Reading a nanobody interface with YaaA

The surface this nanobody covers is a patch of helices and neighbouring loops on YaaA, a peroxide stress protein from Acinetobacter baumannii. Binding effects described here are model predictions, as are the structures, and experiments might show something different.

The target sequence is: YSSNMYGDEIYLCNKADEYYKSVNEKKIKAEIVKPVFLDQKNGKYKVISFYAKKARGLMARFIIENQLNKAEDIKAFNTEGYYFDADNSSAKELVFKRDEQ

The starting nanobody is: QVQLVESGGGLVQPGGSLRLSCAASGFTFSDYLMYWVRQAPGKGPEWLSHMFPSGSGKKYTDSVKGRFTISRDNAKNTLYLQMNSLKPDDTAVYYCVAFENGRHRREYWGQGTQVTVSS

Backbone model:
């Protein structure tokens, strides 16, 4: 099992849950976090649907390629100019911003 | 205020081992992606390995894969590089680097520690 993105949410699977499933058939527990991608237009940060959809694909690749399973690791996502905005994030909602070029 | 201090370098014979340490202060170490980078004389910097904040997501450049092991102890704010089967080509200054993922995208570098592999 690995963590992955399903829709607009990330399902984080830790190794203890994977071991438990392999020893008996209990369900894998997953922590769920939602990444939010904001792009700057005219000095304001907002969700732009096309860019947010692409960013979710980039995040999914980032998680899979690096085999990430913790929310603190997701905060390191910085593909294509996105950076983590700690001030506007919470334990369940991780905000990433991208400035205009 | 951010400080990264490498130690554990020295002179070692080919085939030998060294363990480098990087002591961190001035930031919340457990939140940072950490790298090891080396720079040999007359060459540019070479990325060697990185490790994600939780200790997952380890990656290595091909030239050190299987010989070097990155690890971190978040309780001690310390990053490590275990170097085995050392070769003369591993001679370099080794740097610890912390990446801050924010608007300014800063890298903080230590002073480096010299590793010399020679007979």

Numbering runs sequentially along each chain, without an antibody scheme. At the start, the binder's CDR2 loop sits around the target's D73, while its CDR3 loop reaches from the target's K75 to Y83 and across to D99. Each candidate is made from, and compared with, the best design so far, called the baseline. Substitutions always refer to the binder.

Is the S54R candidate predicted to bind more tightly or more loosely than the baseline? More loosely. In CDR2, S54 rests against the target's K70 and E72 and hydrogen bonds to D73 through both backbone and side chain. With arginine, no reliable pose emerges. A positive charge might seem to suit these acidic neighbours, but the long side chain may simply not fit.

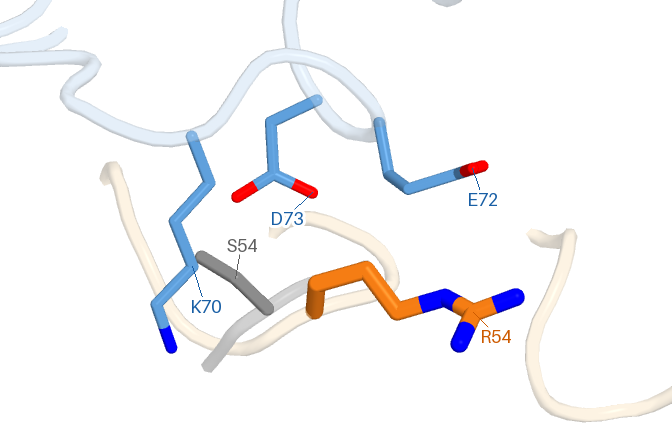
S54R beside the target's K70, E72 and D73, with the old side chain gray, the new one orange and target residues blue. The close-ups each come from a single predicted structure, whose polar contacts are dashed; a bond that most other predictions lack is treated as absent in the text.

Is S56R expected to improve on the baseline? No, it is roughly equal. This CDR2 serine hydrogen bonds to the target's D73, whereas arginine bonds to the backbone of Q67 and lies against N69. The new contacts may compensate for the old one, and the baseline stays.

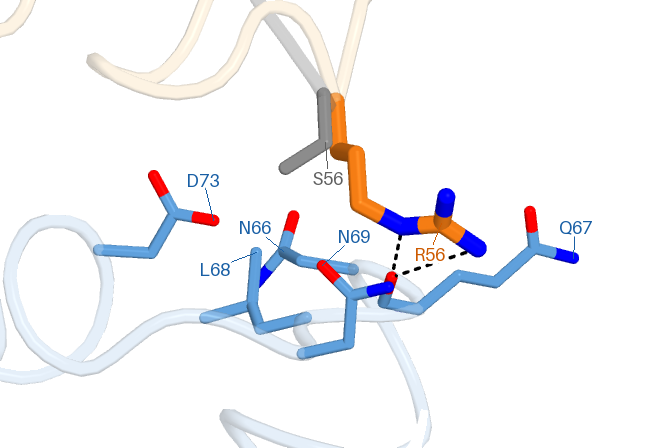
S56R with the target's Q67, N69 and D73.

Does G102V damage the modelled interface? No, it likely benefits binding, and it joins the baseline. In CDR3, glycine grazes the target's Y83 and F84, and valine only brushes Y83. Elsewhere, the binder's H50 gains a hydrogen bond to the target's N66, and its P53 loses contact with E72. Valine might restrain the loop, but its own contacts do not explain the gain.

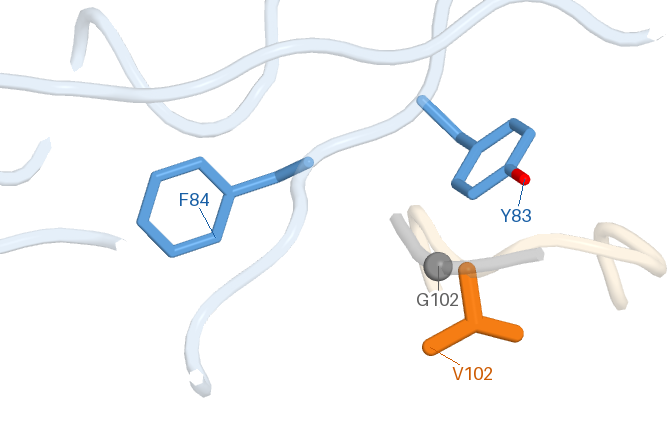
G102V near the target's Y83 and F84.

Does L33M+G57S tighten or loosen predicted binding? It tightens it, and both substitutions are kept. In CDR1, methionine reaches the target's A76, where leucine had no lasting contact. In CDR2, serine hydrogen bonds to the backbone of the target's N66, which glycine only skimmed.

The binder's K59 also engages the target's N66 and the backbone of E65, while its H50 loses the bond to N66 and its F99 leaves N78. Either substitution could be responsible for the gain.

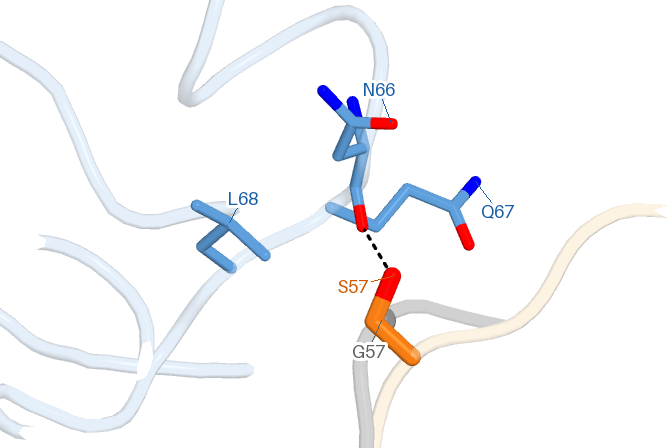
G57S beside the target's N66, Q67 and L68.

Is E107L a predicted improvement? Yes, and it is carried forward. Neither side chain at this CDR3 position makes steady contact with the target. However, the binder's F99 returns to the target's N78 and its R105 meets G81, bonding to the backbone, while its K59 stops resting on N66. The benefit is presumably indirect, perhaps through loop shape or the removal of a negative charge.

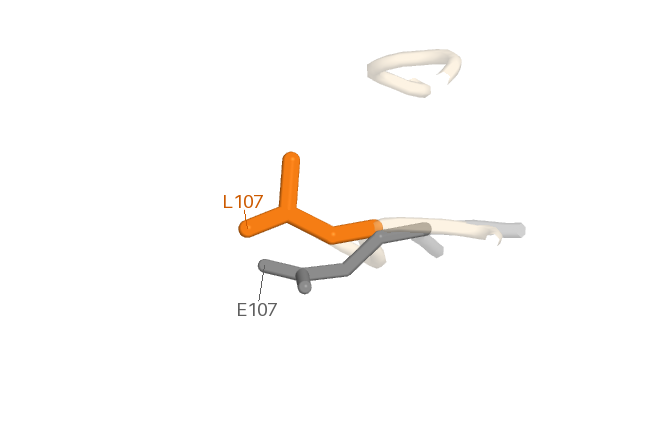
E107L, with no target residue close enough to draw.

Does F52E+S54R harm the interface in the model? Yes, binding likely suffers badly, and no dependable pose is found. The binder's F52 normally lies against the target's F62, N66, L68, D73 and A76. Glutamate would put a negative charge into this partly hydrophobic site, next to an aspartate. That looks unfavorable, although S54R already hurts alone and F52E is not tested separately.

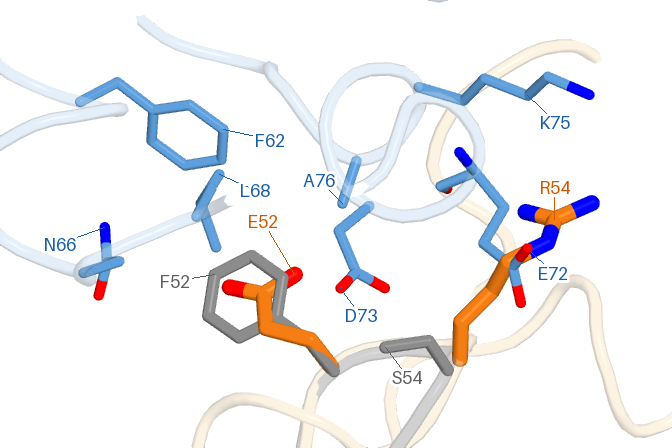
F52E+S54R laid onto the earlier design's pose, with the target's F62, N66, L68, E72, D73 and A76.

Would F99Y be expected to bind more tightly or more loosely? Neither; it does about as well. The CDR3 phenylalanine leans on the target's N78, and tyrosine hydrogen bonds to it instead. A polar bond at this spot seems worth no more than the packing it replaces, so F99 stays in the binder.

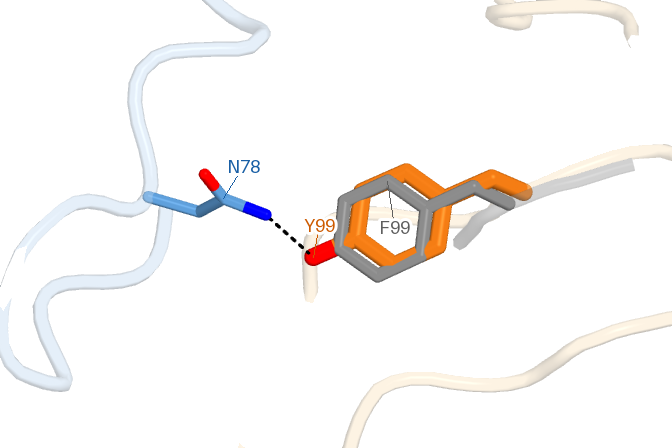
F99Y beside the target's N78.

Does the model rate Y32F as an improvement? No, the two are about level. Neither ring at this CDR1 position touches the target consistently, so the lost hydroxyl has no evident role in the interface. The binder's K59 gains a hydrogen bond to the target's N66, but the baseline is unchanged.

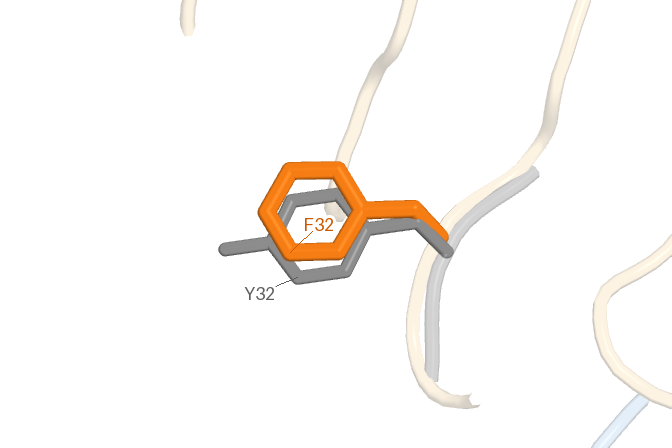
Y32F, with no target residue near enough to show.

Is F99W predicted to damage the interface? No, binding likely holds, though the substitution is not adopted. Tryptophan rests on the target's N78 as phenylalanine does. The binder's M33 and N101 register contacts with A76 and its K59 bonds to N66, while its R105 loses packing against G81. All three aromatic side chains appear to serve equally here.

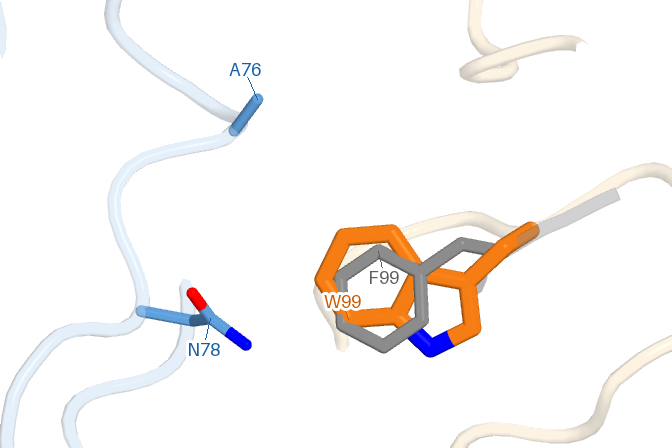
F99W with the target's A76 and N78.

Is computed binding tighter or looser with S54H+V102I? Much looser. Histidine bonds through its backbone to the target's K70 and D73 and still touches E72, but serine's side-chain bond to D73 is gone. Isoleucine makes a backbone bond with the target's A86, where valine barely reached Y83 and F84.

The binder's S56 gains contacts with L68 and D73, but its R103 loses the target's Y83 and D99, and its R105 loses the bond to G81. Both loops are disturbed, so neither substitution can be singled out.

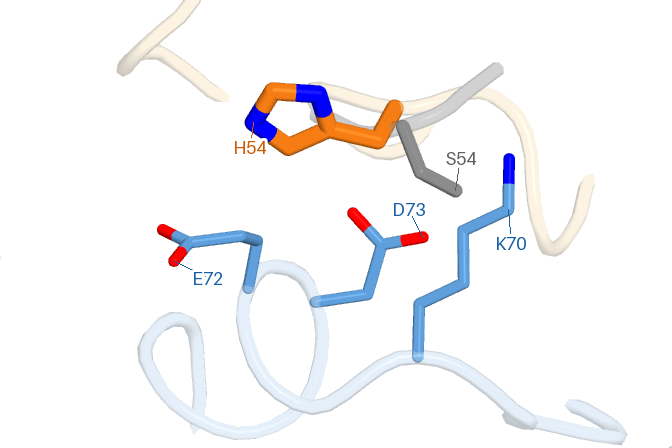
S54H beside the target's K70, E72 and D73.

Is F52M+P53A a predicted step forward? No, a step backward. Methionine keeps the target's L68 and D73 but gives up the ring's contacts with F62, N66 and A76. Alanine offers a backbone bond to D73 in place of proline's packing. The binder's K59 and R105 also lose bonds to the target's backbone, though R105 gains contact with N78. Poorer filling of the site and a more flexible CDR2 are both plausible causes.

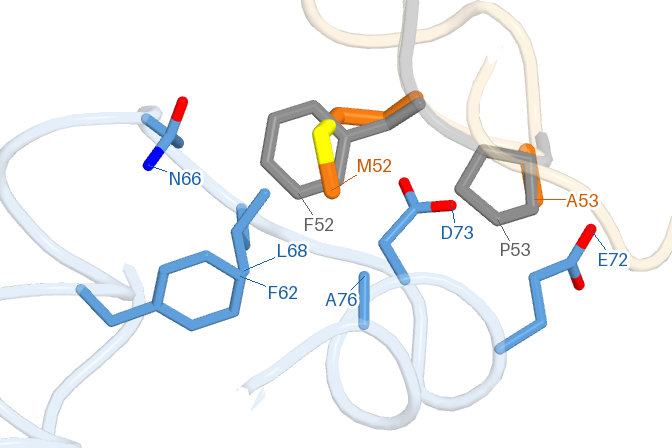
F52M+P53A with the target's F62, N66, L68, D73 and A76.

Does S56V+V102S weaken the modelled interface? No, binding likely holds, and the baseline remains. Valine at 56 exchanges the bond to the target's D73 for packing against K70. Serine at 102 grazes Y83 and F84 much as valine did, and the binder's R105 loses G81. Unless the two effects cancel, position 102 does not specifically need a hydrophobic side chain.

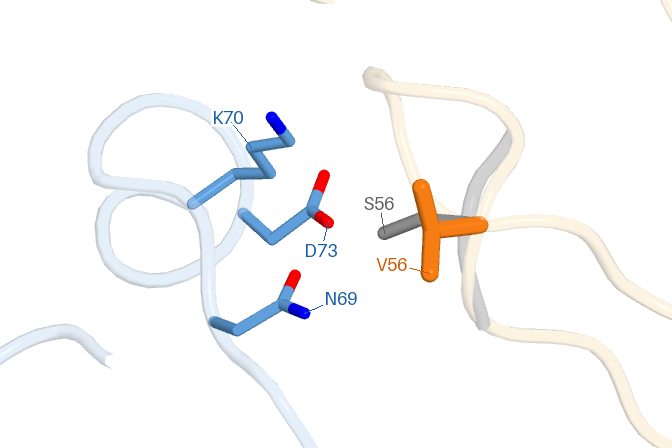
S56V near the target's N69, K70 and D73.

Should S56N bind more tightly or more loosely, by prediction? About the same, so serine stays. Asparagine hydrogen bonds to the target's N69 instead of D73. As with arginine and valine, this position seems able to give up D73 and find another partner nearby.

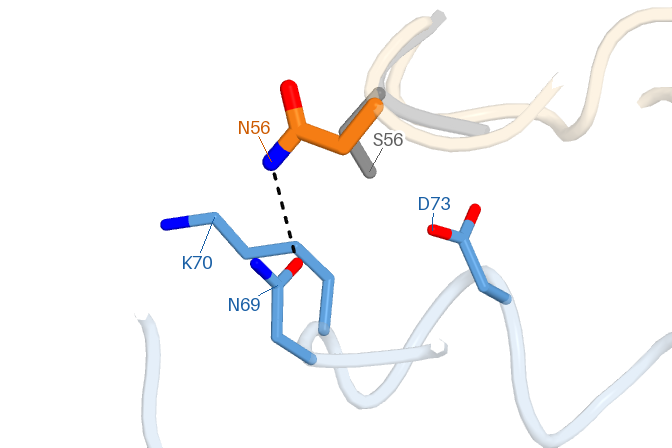
S56N with the target's N69, K70 and D73.

Is P53V computed to be an improvement? No, it is a large step backward. Valine keeps proline's contact with the target's D73, adds a backbone bond to it and touches E72. In CDR3, N101 gains packing on the target's A76 and N78, while F99 loses N78 and R105 loses G81. The local contacts do not explain such a drop; proline's rigid ring may be holding CDR2 in a useful shape.

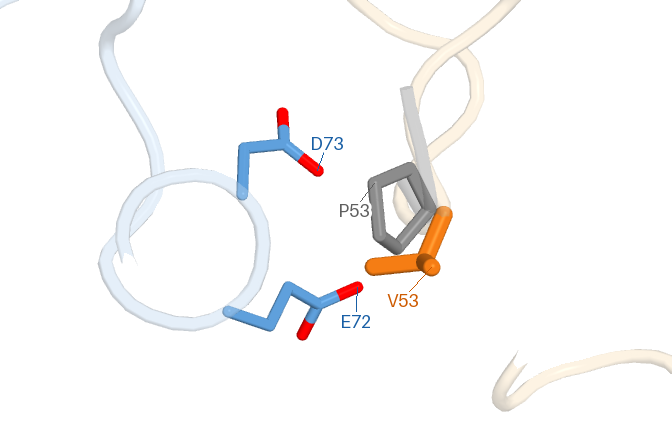
P53V beside the target's E72 and D73.

Does R103F hurt the predicted interface? Yes, binding likely suffers greatly. This CDR3 arginine lies against the target's Y83 and forms a salt bridge with the target's D99. Phenylalanine holds neither, and the binder's R105 loses a bond to the backbone of Y82. A stiff, nonpolar ring seems a poor match for a site that offers polar partners.

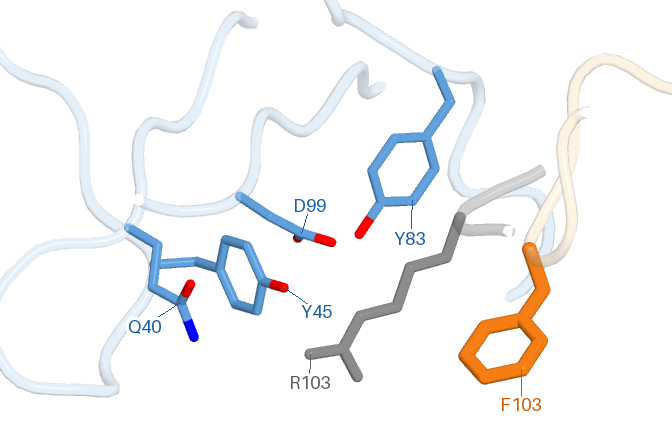
R103F with the target's Q40, Y45, Y83 and D99.

Is S54N+S56Q predicted to bind more tightly or more loosely? Far more loosely. Asparagine at 54 keeps both kinds of hydrogen bond to the target's D73 and still touches K70, but loses E72. Glutamine at 56 moves its bond from D73 to N69. Since that same switch is harmless with S56N, suspicion falls on the larger residue at 54, though this pair does not isolate it.

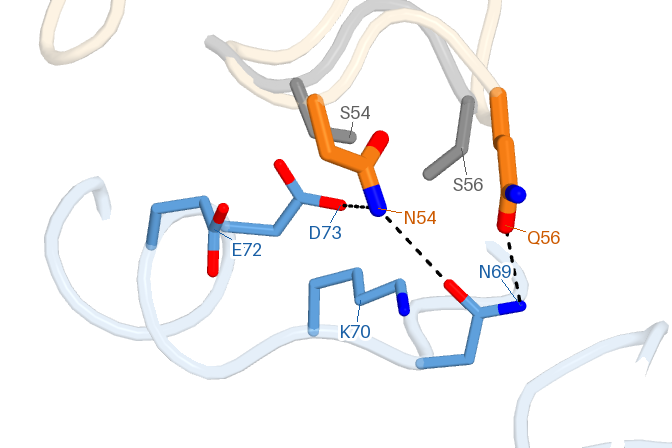
S54N+S56Q with the target's N69, K70, E72 and D73.

Is E100R+R103Q expected to improve on the baseline? Yes, and both CDR3 substitutions are kept. Arginine at 100 just brushes the target's A86, where glutamate had no steady contact. Glutamine at 103 gives up the salt bridge to the target's D99 but both rests on Y83 and hydrogen bonds to it.

Elsewhere, the binder's M33 contacts A76, its K59 bonds to N66, and its N101 takes over from F99 against N78; bonds from N101 to K75 and from R105 to G81 disappear. The credit cannot be divided, but the salt bridge is evidently dispensable in this combination.

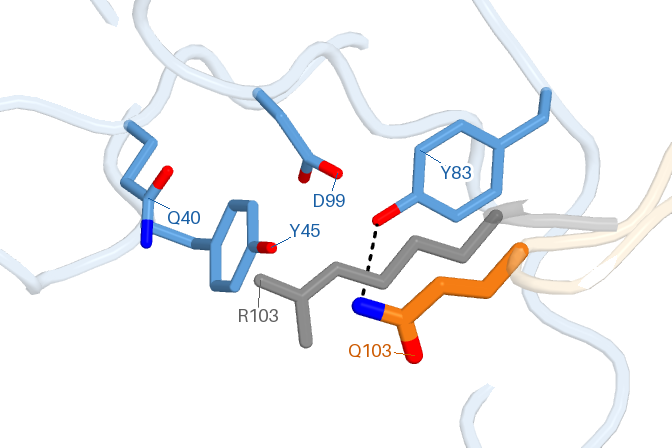
R103Q with the target's Q40, Y45, Y83 and D99.

The best design overall carries L33M+G57S+E100R+G102V+R103Q+E107L. It is predicted to bind far better than the start, with a confidently modelled interface.

Its sequence is: QVQLVESGGGLVQPGGSLRLSCAASGFTFSDYMMYWVRQAPGKGPEWLSHMFPSGSSKKYTDSVKGRFTISRDNAKNTLYLQMNSLKPDDTAVYYCVAFRNVQHRRLYWGQGTQVTVSS

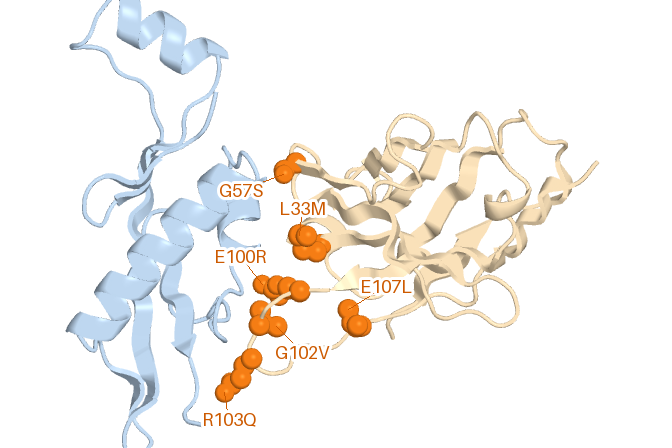
The final complex, with the target pale blue, the binder pale orange and side chains that differ from the start as orange spheres.

What does this target want from a binder? The predictions favor a CDR2 with aromatic F52 against the target's F62, L68 and A76, proline at 53, and a small serine at 54 bonded to D73. Binder position 56 is more forgiving. Alongside, the best design uses S57 and K59 to bond with the target's E65 and N66, and M33 to cover A76.

In CDR3, the predictions favor N101 bonding to the backbone of the target's F77, Y82 and F84, with a flexible polar residue at 103 against Y83, best as glutamine paired with R100. Any of the three tested aromatics serves at binder position 99, valine beats glycine at 102, and leucine beats glutamate at 107. They argue against larger residues at 54, replacing the proline at 53, and phenylalanine at 103. Replacing F52 also looks risky, although it is only tested alongside other substitutions.